# Nanobody replacements against a polyhydroxyalkanoic acid system protein

The target is a polyhydroxyalkanoic acid system protein from Cellvibrionales, possibly a single domain of it. Its site combines helical residues, including a largely hydrophobic stretch, with neighboring strand and loop residues.

Target sequence: MSSISISKSHNMSNMQLQSLVEGLGRDLQLKYGGNYQIKDNLVTYTYSGIKAQISFDKLEVNIQASLGFMMTAFKGAIEEKINLYLEEKIS

Starting nanobody: QVQLQESGGGLVQAGGSLRLSCAASGGTSGILVMGWFRQAPGKEREFVAASLVRFGVTYYADSVRGRFTISRDNAKNTVYLEMNSLKPEDTAVYYCAAAGEDDDKTLRAEDFEFWGQGTQVTVSS

The two are predicted to dock like this:
């Protein structure tokens, strides 16, 4: 198993952060399937071979994901996709 | 039962290009990954490229990275392998393969559940 750890600084307001937290799990589930849970500022997303935790504070967005064996081969491509998404949403 | 059918193989000169297709039919909803393997005469079947069905991410063997492109048409349940800058060492039977969910599976041939019949690609020098 392998993992992805990404952090990105942001200047979002509390209102923007709350909107992002409430929408992210839903959008991931609608786009890719899987399941999500939201507790405060933490989104936990699970889908076959991936378990991701996305957390937010006033300074950063933090992503921790663990990948199963087959998904590990795709780690680089997944990291790139996450980074591009963050650049788009948090720029 | 998932069925895979390859097409597009043939004879091409070194430096040329070919595009392989693999159409999937049957109960395809449980497929996580689709990809391509190849087997040259006297050698073991080897991994070429794979794509995750839902996330659209791809992975390539080092020997083909930059020359081959895997893509997928979800509406047609079809995966493609565009092969460019072909070399004589690319000569092989190319097999389409698919696998479903399993935490212990890898991109080794033994972990793929469904296979096509194969299509011959021959690259002349």
């Amino acid at each position: 198993m392998s993992s992805i750890s990404i952090s990105k600084s942001h200047n979002m307001s509390n209102m923007q952060l709350q909107s992002l937290v409430e929408g992210l799990g839903r959008d991931l589930q609608l786009k890719y399937g899987g399941n999500y849970q939201i507790k405060d500022n933490l989104v936990t997303y699970t889908y076959s071979g991936i378990k991701a935790q996305i957390s937010f504070d006033k300074l950063e967005v933090n992503i921790q994901a663990s990948l199963g064996f087959m998904m590990t081969a795709f780690k680089g491509a997944i990291e790139e996709k996450i980074n591009l998404y963050l650049e788009e949403k948090i720029s | 039962q998932v069925q895979l059918q390859e097409s597009g193989g043939g004879l091409v000169q070194a430096g040329g290009s070919l595009r392989l297709s693999c159409a999937a039919s049957g109960g395809t909803s449980g497929i996580l990954v689709m990809g391509w393997f190849r087997q040259a005469p006297g050698k073991e079947r080897e991994f070429v490229a794979a794509s995750l069905v839902r996330f659209g991410v791809t992975y390539y063997a080092d020997s083909v990275r930059g020359r081959f492109t895997i893509s997928r048409d979800n509406a047609k349940n079809t995966v493609y392998l565009e092969m460019n800058s072909l070399k004589p060492e690319d000569t092989a039977v190319y097999y389409c393969a698919a696998a479903g969910e399993d935490d212990d599976k890898t991109l080794r041939a033994e972990d793929f559940e469904f296979w096509g019949q194969g299509t011959q690609v021959t690259v002349s020098s």

Numbering runs sequentially along each chain, not by an antibody scheme. Every structure and outcome here is computed, and none is a laboratory measurement. Each trial modifies the running best, initially the starting nanobody, and replacements are always in the binder.

## Trial 1: L52→F + T58→S + K105→T

In CDR2, L52 rests against target M71 and F74, while T58 grazes F74 and A77. K105 in CDR3 meets target M70 through packing and a backbone hydrogen bond. This set is predicted to underperform the running best. No reliable binding arrangement emerges, so crowding by the ring at 52 is only a guess.

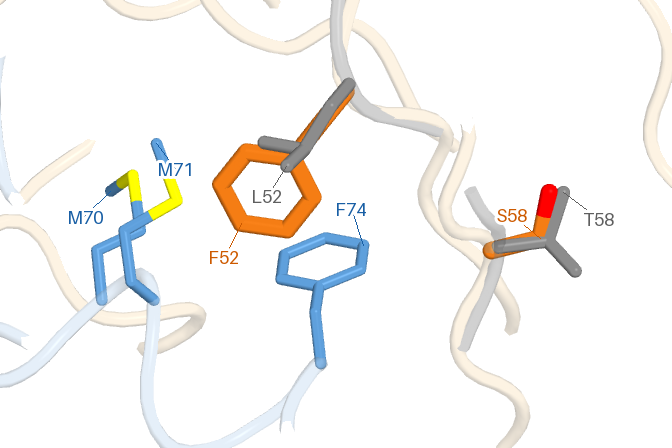
L52→F and T58→S overlaid on the earlier pose near M70, M71 and F74, with old side chains gray, new ones orange and target residues blue. These views use one predicted model apiece and draw its polar contacts as dashes; some don't hold up in repeat predictions, and the text doesn't count them.

## Trial 2: A50→V + F55→L + D104→L

F55 in CDR2 nestles against target Y32, Y47 and I50 and makes a backbone hydrogen bond to K81. A50 skims target F74, and D104 skims F69. With these replacements, modelled binding weakens. The variant has no dependable placement; losing a ring beside two tyrosines may contribute.

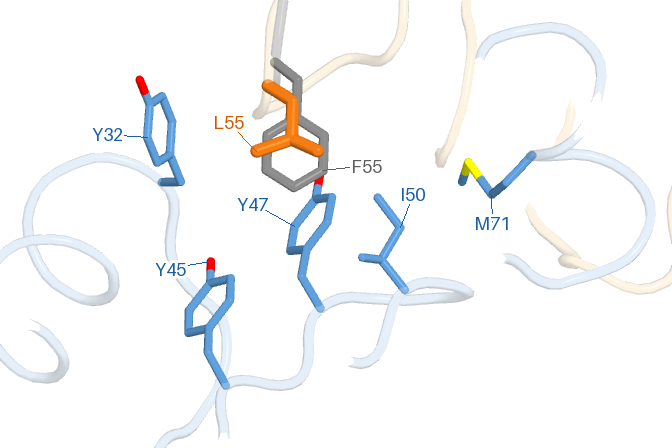
F55→L beside target Y32, Y45, Y47, I50 and M71.

## Trial 3: V57→L + D102→G

V57 in CDR2 lies against target F74, A77 and I78, while D102 in CDR3 has no consistent partner. My read of the prediction: probably a gain in affinity. Both replacements carry forward.

L57 keeps A77 and I78 but loses F74, G102 has no partner either, and binder K105 stops packing against M70. These contacts don't explain the gain.

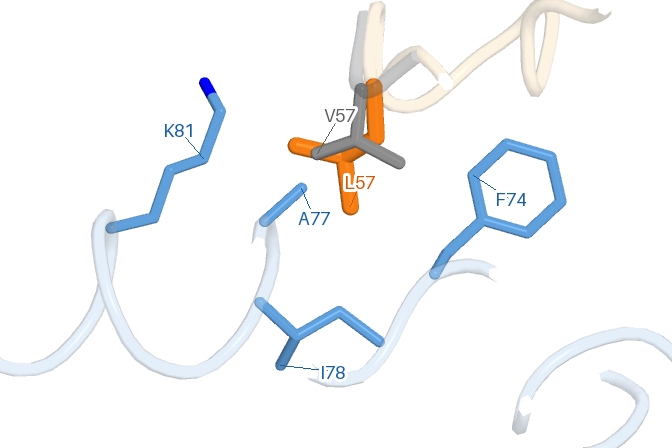
V57→L beside target F74, A77, I78 and K81.

## Trial 4: L32→V + L52→R

Binder L32 in CDR1 and L52 both contact target M71, and L52 also reaches F74. In simulation, this variant binds far less favorably than the running best. Its position is unresolved, but a long, charged arginine plausibly fits poorly against these nonpolar residues.

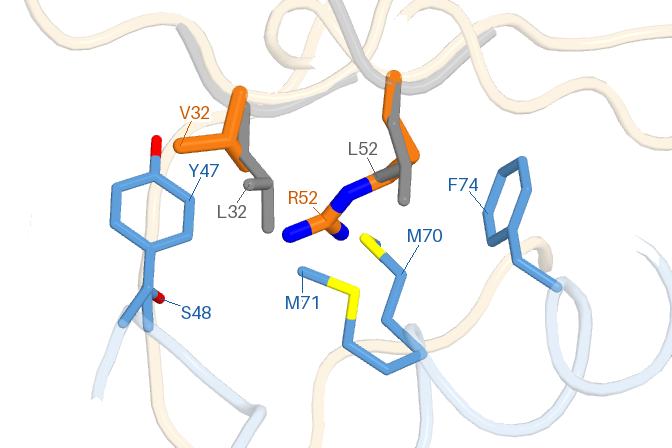
L32→V and L52→R overlaid on the earlier pose near target Y47, S48, M70, M71 and F74.

## Trial 5: A99→R + G100→P + D103→Y

These CDR3 positions contribute little contact: A99 brushes target M70, D103 brushes F69, and G100 has no regular partner. The variant shows a large predicted loss in affinity. No trustworthy complex results. Proline's rigidity or the added bulk might reshape the loop.

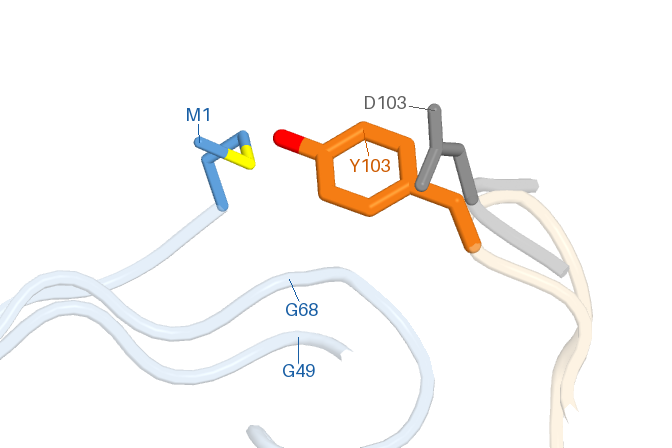
D103→Y with target M1, G49 and G68.

## Trial 6: L32→Y + L57→F + T58→P

Binder L32 contacts target M71, L57 contacts A77 and I78, and T58 lightly meets F74 and A77. This set is predicted to outperform the running best, and takes its place.

Binder Y32 hydrogen-bonds to the backbone of target S48 and packs against S48 and M70. F57 spans target F74, A77, I78 and K81, and F55 picks up M71. P58 remains peripheral. The rings probably cover the surface better, and proline may stiffen CDR2, but their contributions aren't separated.

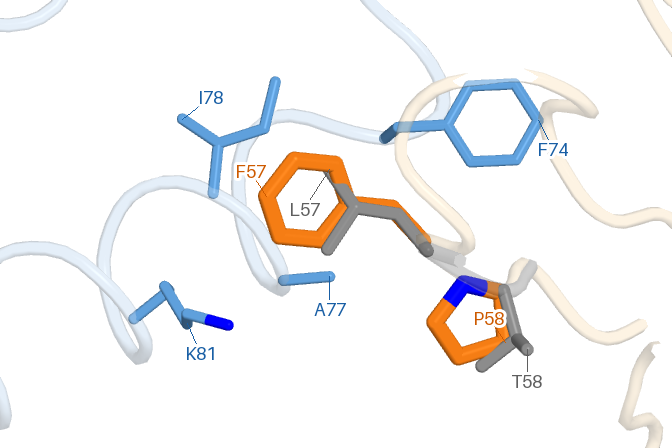
L57→F and T58→P beside target F74, A77, I78 and K81.

## Trial 7: F57→L + P58→T + K105→G

F57 covers target F74, A77, I78 and K81, P58 grazes F74 and A77, and K105 shares a backbone hydrogen bond with M70. With this set applied, binding is expected to weaken.

All those contacts survive, including the hydrogen bond, which needs no side chain. They leave the loss unexplained, though looser loops or thinner packing are possibilities.

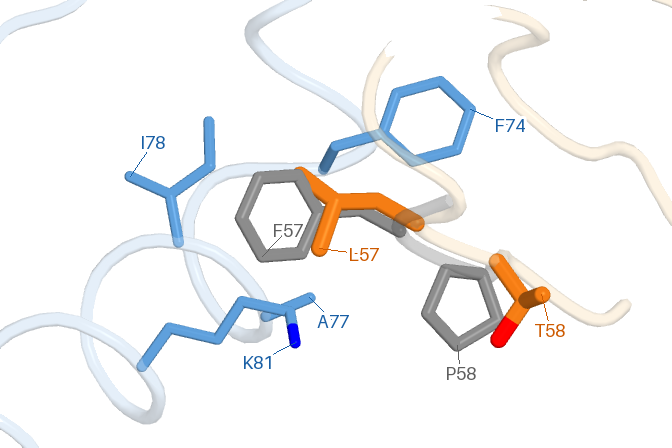
F57→L and P58→T beside target F74, A77, I78 and K81.

## Trial 8: S51→H + P58→R + D104→S

All three sit at the margins: S51 by target F74, P58 by F74 and A77, and D104 by F69. The prediction suggests no real difference in affinity, and the running best stays.

H51 has no consistent contact, while R58 and S104 remain glancing. These side chains probably have room to vary.

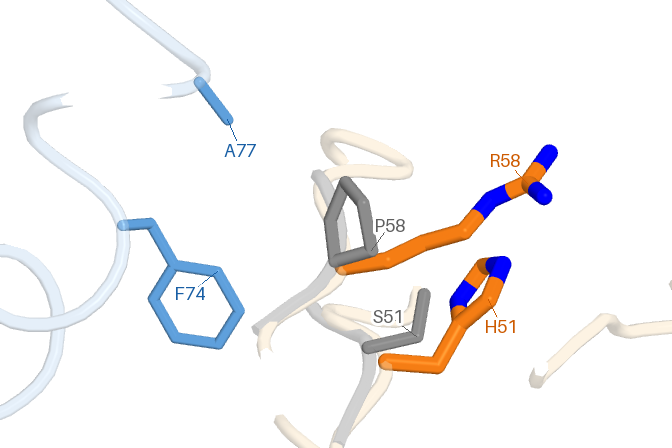
S51→H and P58→R near target F74 and A77.

## Trial 9: F57→W + T106→I

F57 lies across target F74, A77, I78 and K81, and T106 in CDR3 just reaches M70. The modelled variant binds less favorably than the running best.

W57 keeps I78 and K81 and gains M71, but leaves F74 and A77. I106 only brushes F69. Tryptophan may be too large to sit where phenylalanine does.

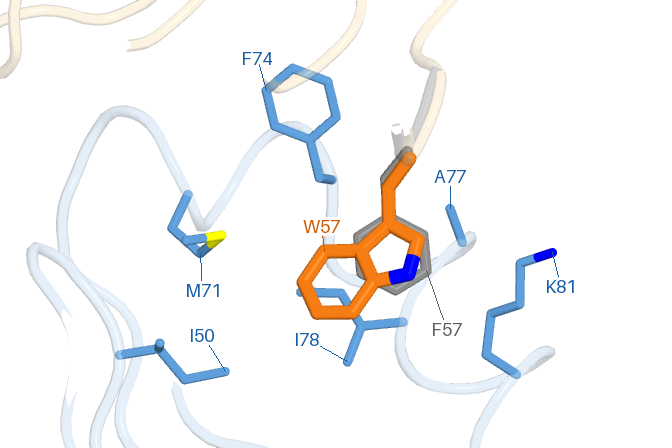
F57→W among target I50, M71, F74, A77, I78 and K81.

## Trial 10: L52→Q + R54→S + Y59→L

In CDR2, L52 contacts target M71 and F74, R54 leans on Y47, and Y59 covers A73 and F74. This variant brings a large computed gain in affinity and becomes the running best.

Q52 retains both partners, S54 keeps Y47 and hydrogen-bonds to S48, and L59 keeps only F74. Elsewhere, binder V33 gains F74, F55 gains S48, and F57 gains I50 while losing K81. Target M70 loses its hydrogen bond with K105 and its packing with L107.

Smaller side chains at 54 and 59 may let CDR2 settle closer to the target's strands and loop, though no single replacement can take the credit.

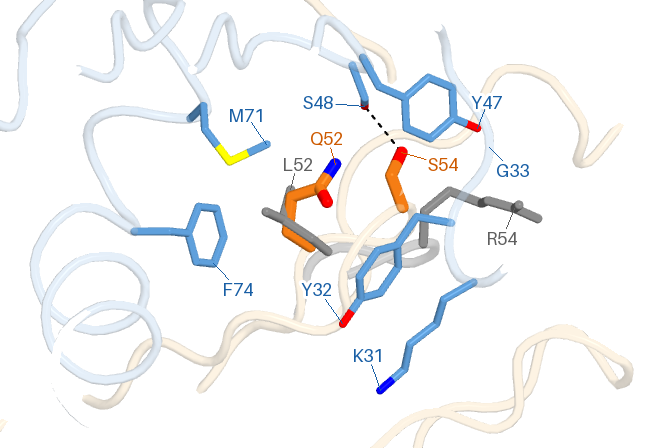
L52→Q and R54→S near target Y32, Y47, S48, M71 and F74.

## Trial 11: F55→S + E101→V + D103→W

F55 now contacts target Y32, Y45, Y47, S48, I50 and M71. E101 rests on M70, and D103 skims F69. The set is predicted to fall far below the running best. No convincing arrangement emerges. Serine would probably leave F55's aromatic pocket largely empty, although the CDR3 changes could also matter.

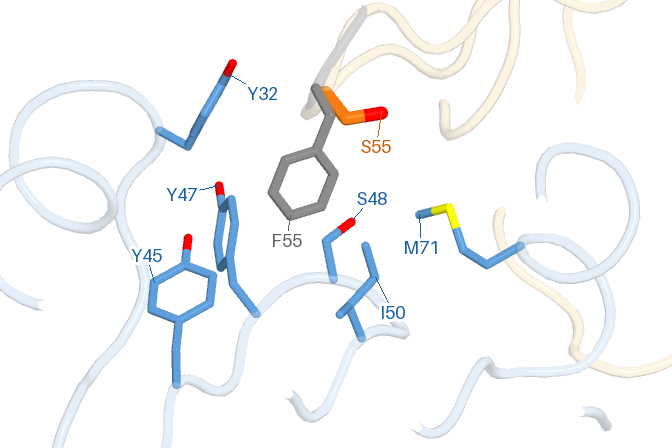
F55→S overlaid on the earlier pose among target Y32, Y45, Y47, S48, I50 and M71.

## Trial 12: A50→S + L107→M

A50 lightly touches target F74, while L107 in CDR3 sits against A73 and F74. With both replaced, modelled binding weakens sharply. The variant cannot be placed reliably, so contacts offer no explanation. Such modest changes hint that the fit around F74 is sensitive to shape or polarity.

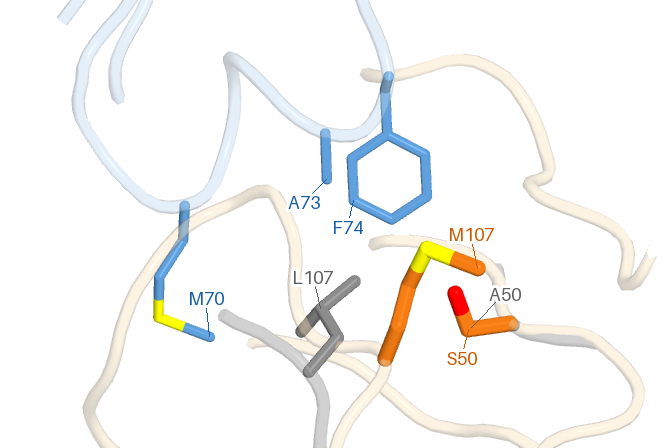
L107→M and A50→S overlaid on the earlier pose near target M70, A73 and F74.

## Trial 13: G102→N + L107→V

G102 grazes target F69 and M70, and L107 contacts A73 and F74. My read of this prediction: probably a loss in affinity.

N102 gains packing against M70, but V107 hardly reaches its partners. Binder F55 also loses S48, and K105 loses M70. Valine seems too short to do leucine's job here.

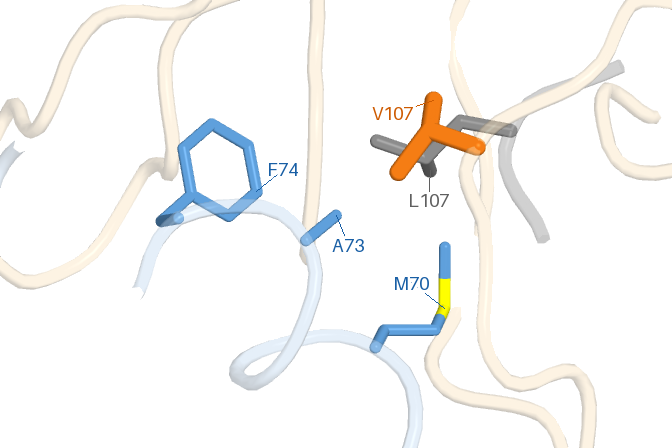
L107→V beside target M70, A73 and F74.

## Trial 14: Y32→L + P58→T + L59→Y

Binder Y32 hydrogen-bonds to target S48 and packs against S48 and M70. P58 now rests on A77, and L59 on F74. In simulation, restoring the three starting residues gives far less favorable binding.

L32 contacts F69 instead, T58 makes only light contact, and Y59 keeps F74. Binder Q52 gains a hydrogen bond to S48 and F57 regains K81, but F57 loses I50, E101 loses M70, and L107 loses F74. Removing the tyrosine that bridges the target's loop and helix may shift the whole interface.

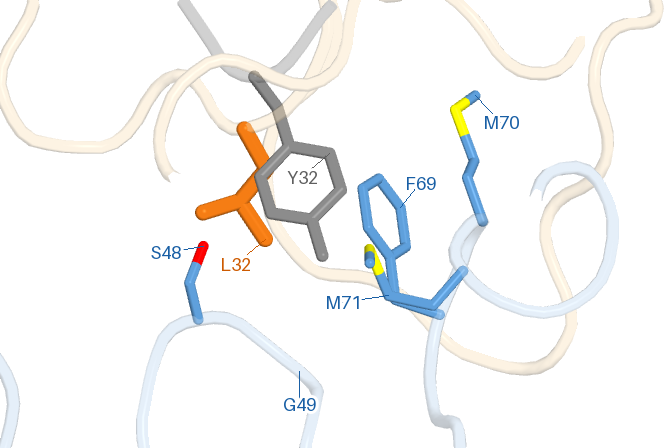
Y32→L near target S48, G49, F69, M70 and M71.

## Trial 15: F55→L + P58→A + L59→D

F55 fills the pocket around target Y47, P58 contacts A77, and L59 contacts F74. The variant shows a large predicted drop in affinity.

L55 keeps target Y32, Y47 and I50 but misses Y45, S48 and M71. A58 only skims the helix, and D59 puts a charge against F74. Binder Q52 bonds to S48 and F57 regains K81, while V33 loses F74, F57 loses M71, and E101 loses M70. An underfilled pocket and a poorly placed carboxylate are both plausible costs.

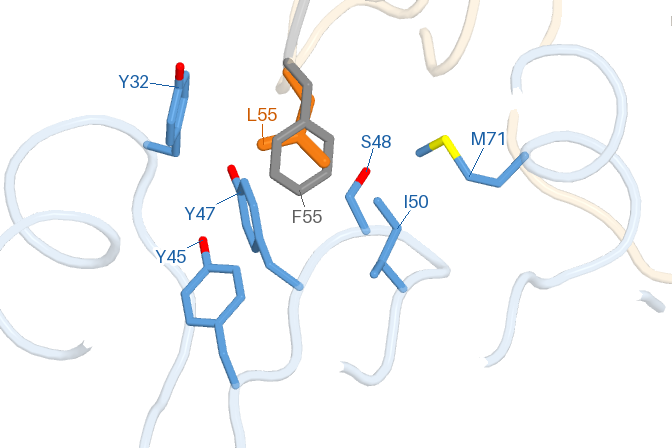
F55→L among target Y32, Y45, Y47, S48, I50 and M71.

## Trial 16: Y32→E + D103→L + L107→R

Binder Y32 bridges target S48 and M70, D103 brushes F69, and L107 lies against A73 and F74. This set is predicted to underperform the running best by a wide margin. Its placement is uncertain, but charged side chains at 32 and 107 probably suit their largely nonpolar surroundings poorly.

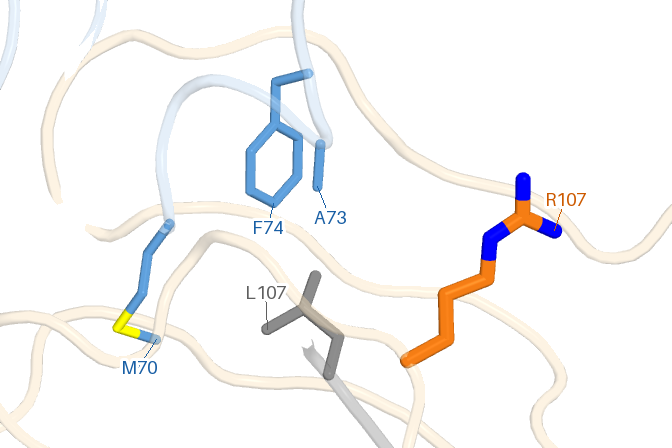
L107→R overlaid on the earlier pose near target M70, A73 and F74.

## The overall best and what this target wants

The overall best comes from trial 10 and carries L32→Y + L52→Q + R54→S + V57→F + T58→P + Y59→L + D102→G. Its interface is confidently modelled, and it is predicted to bind far better than the start.

Final nanobody: QVQLQESGGGLVQAGGSLRLSCAASGGTSGIYVMGWFRQAPGKEREFVAASQVSFGFPLYADSVRGRFTISRDNAKNTVYLEMNSLKPEDTAVYYCAAAGEGDDKTLRAEDFEFWGQGTQVTVSS

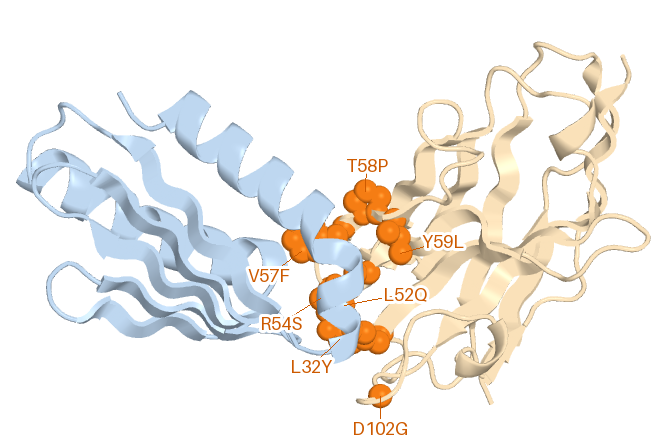
The final complex, with the target pale blue, the binder pale orange and side chains that differ from the start as orange spheres.

The predictions favor an interface centered on CDR2, with phenylalanine at 55 in the pocket around target Y32, Y45, Y47 and I50, and another at 57 across I50, M71, F74, A77 and I78. Target F74 is also surrounded by binder V33, Q52, L59 and L107, where uncharged side chains of moderate size appear to fit. Tyrosine at binder 32 and serine at 54 supply hydrogen bonds to target S48. Binder positions 51, 58 and 104 look more tolerant.

They disfavor shrinking F55, enlarging F57 to tryptophan, replacing L107, and introducing charge at binder 32, 52 or 59. Each of these changes came with others, so they are best treated as tendencies to test one at a time.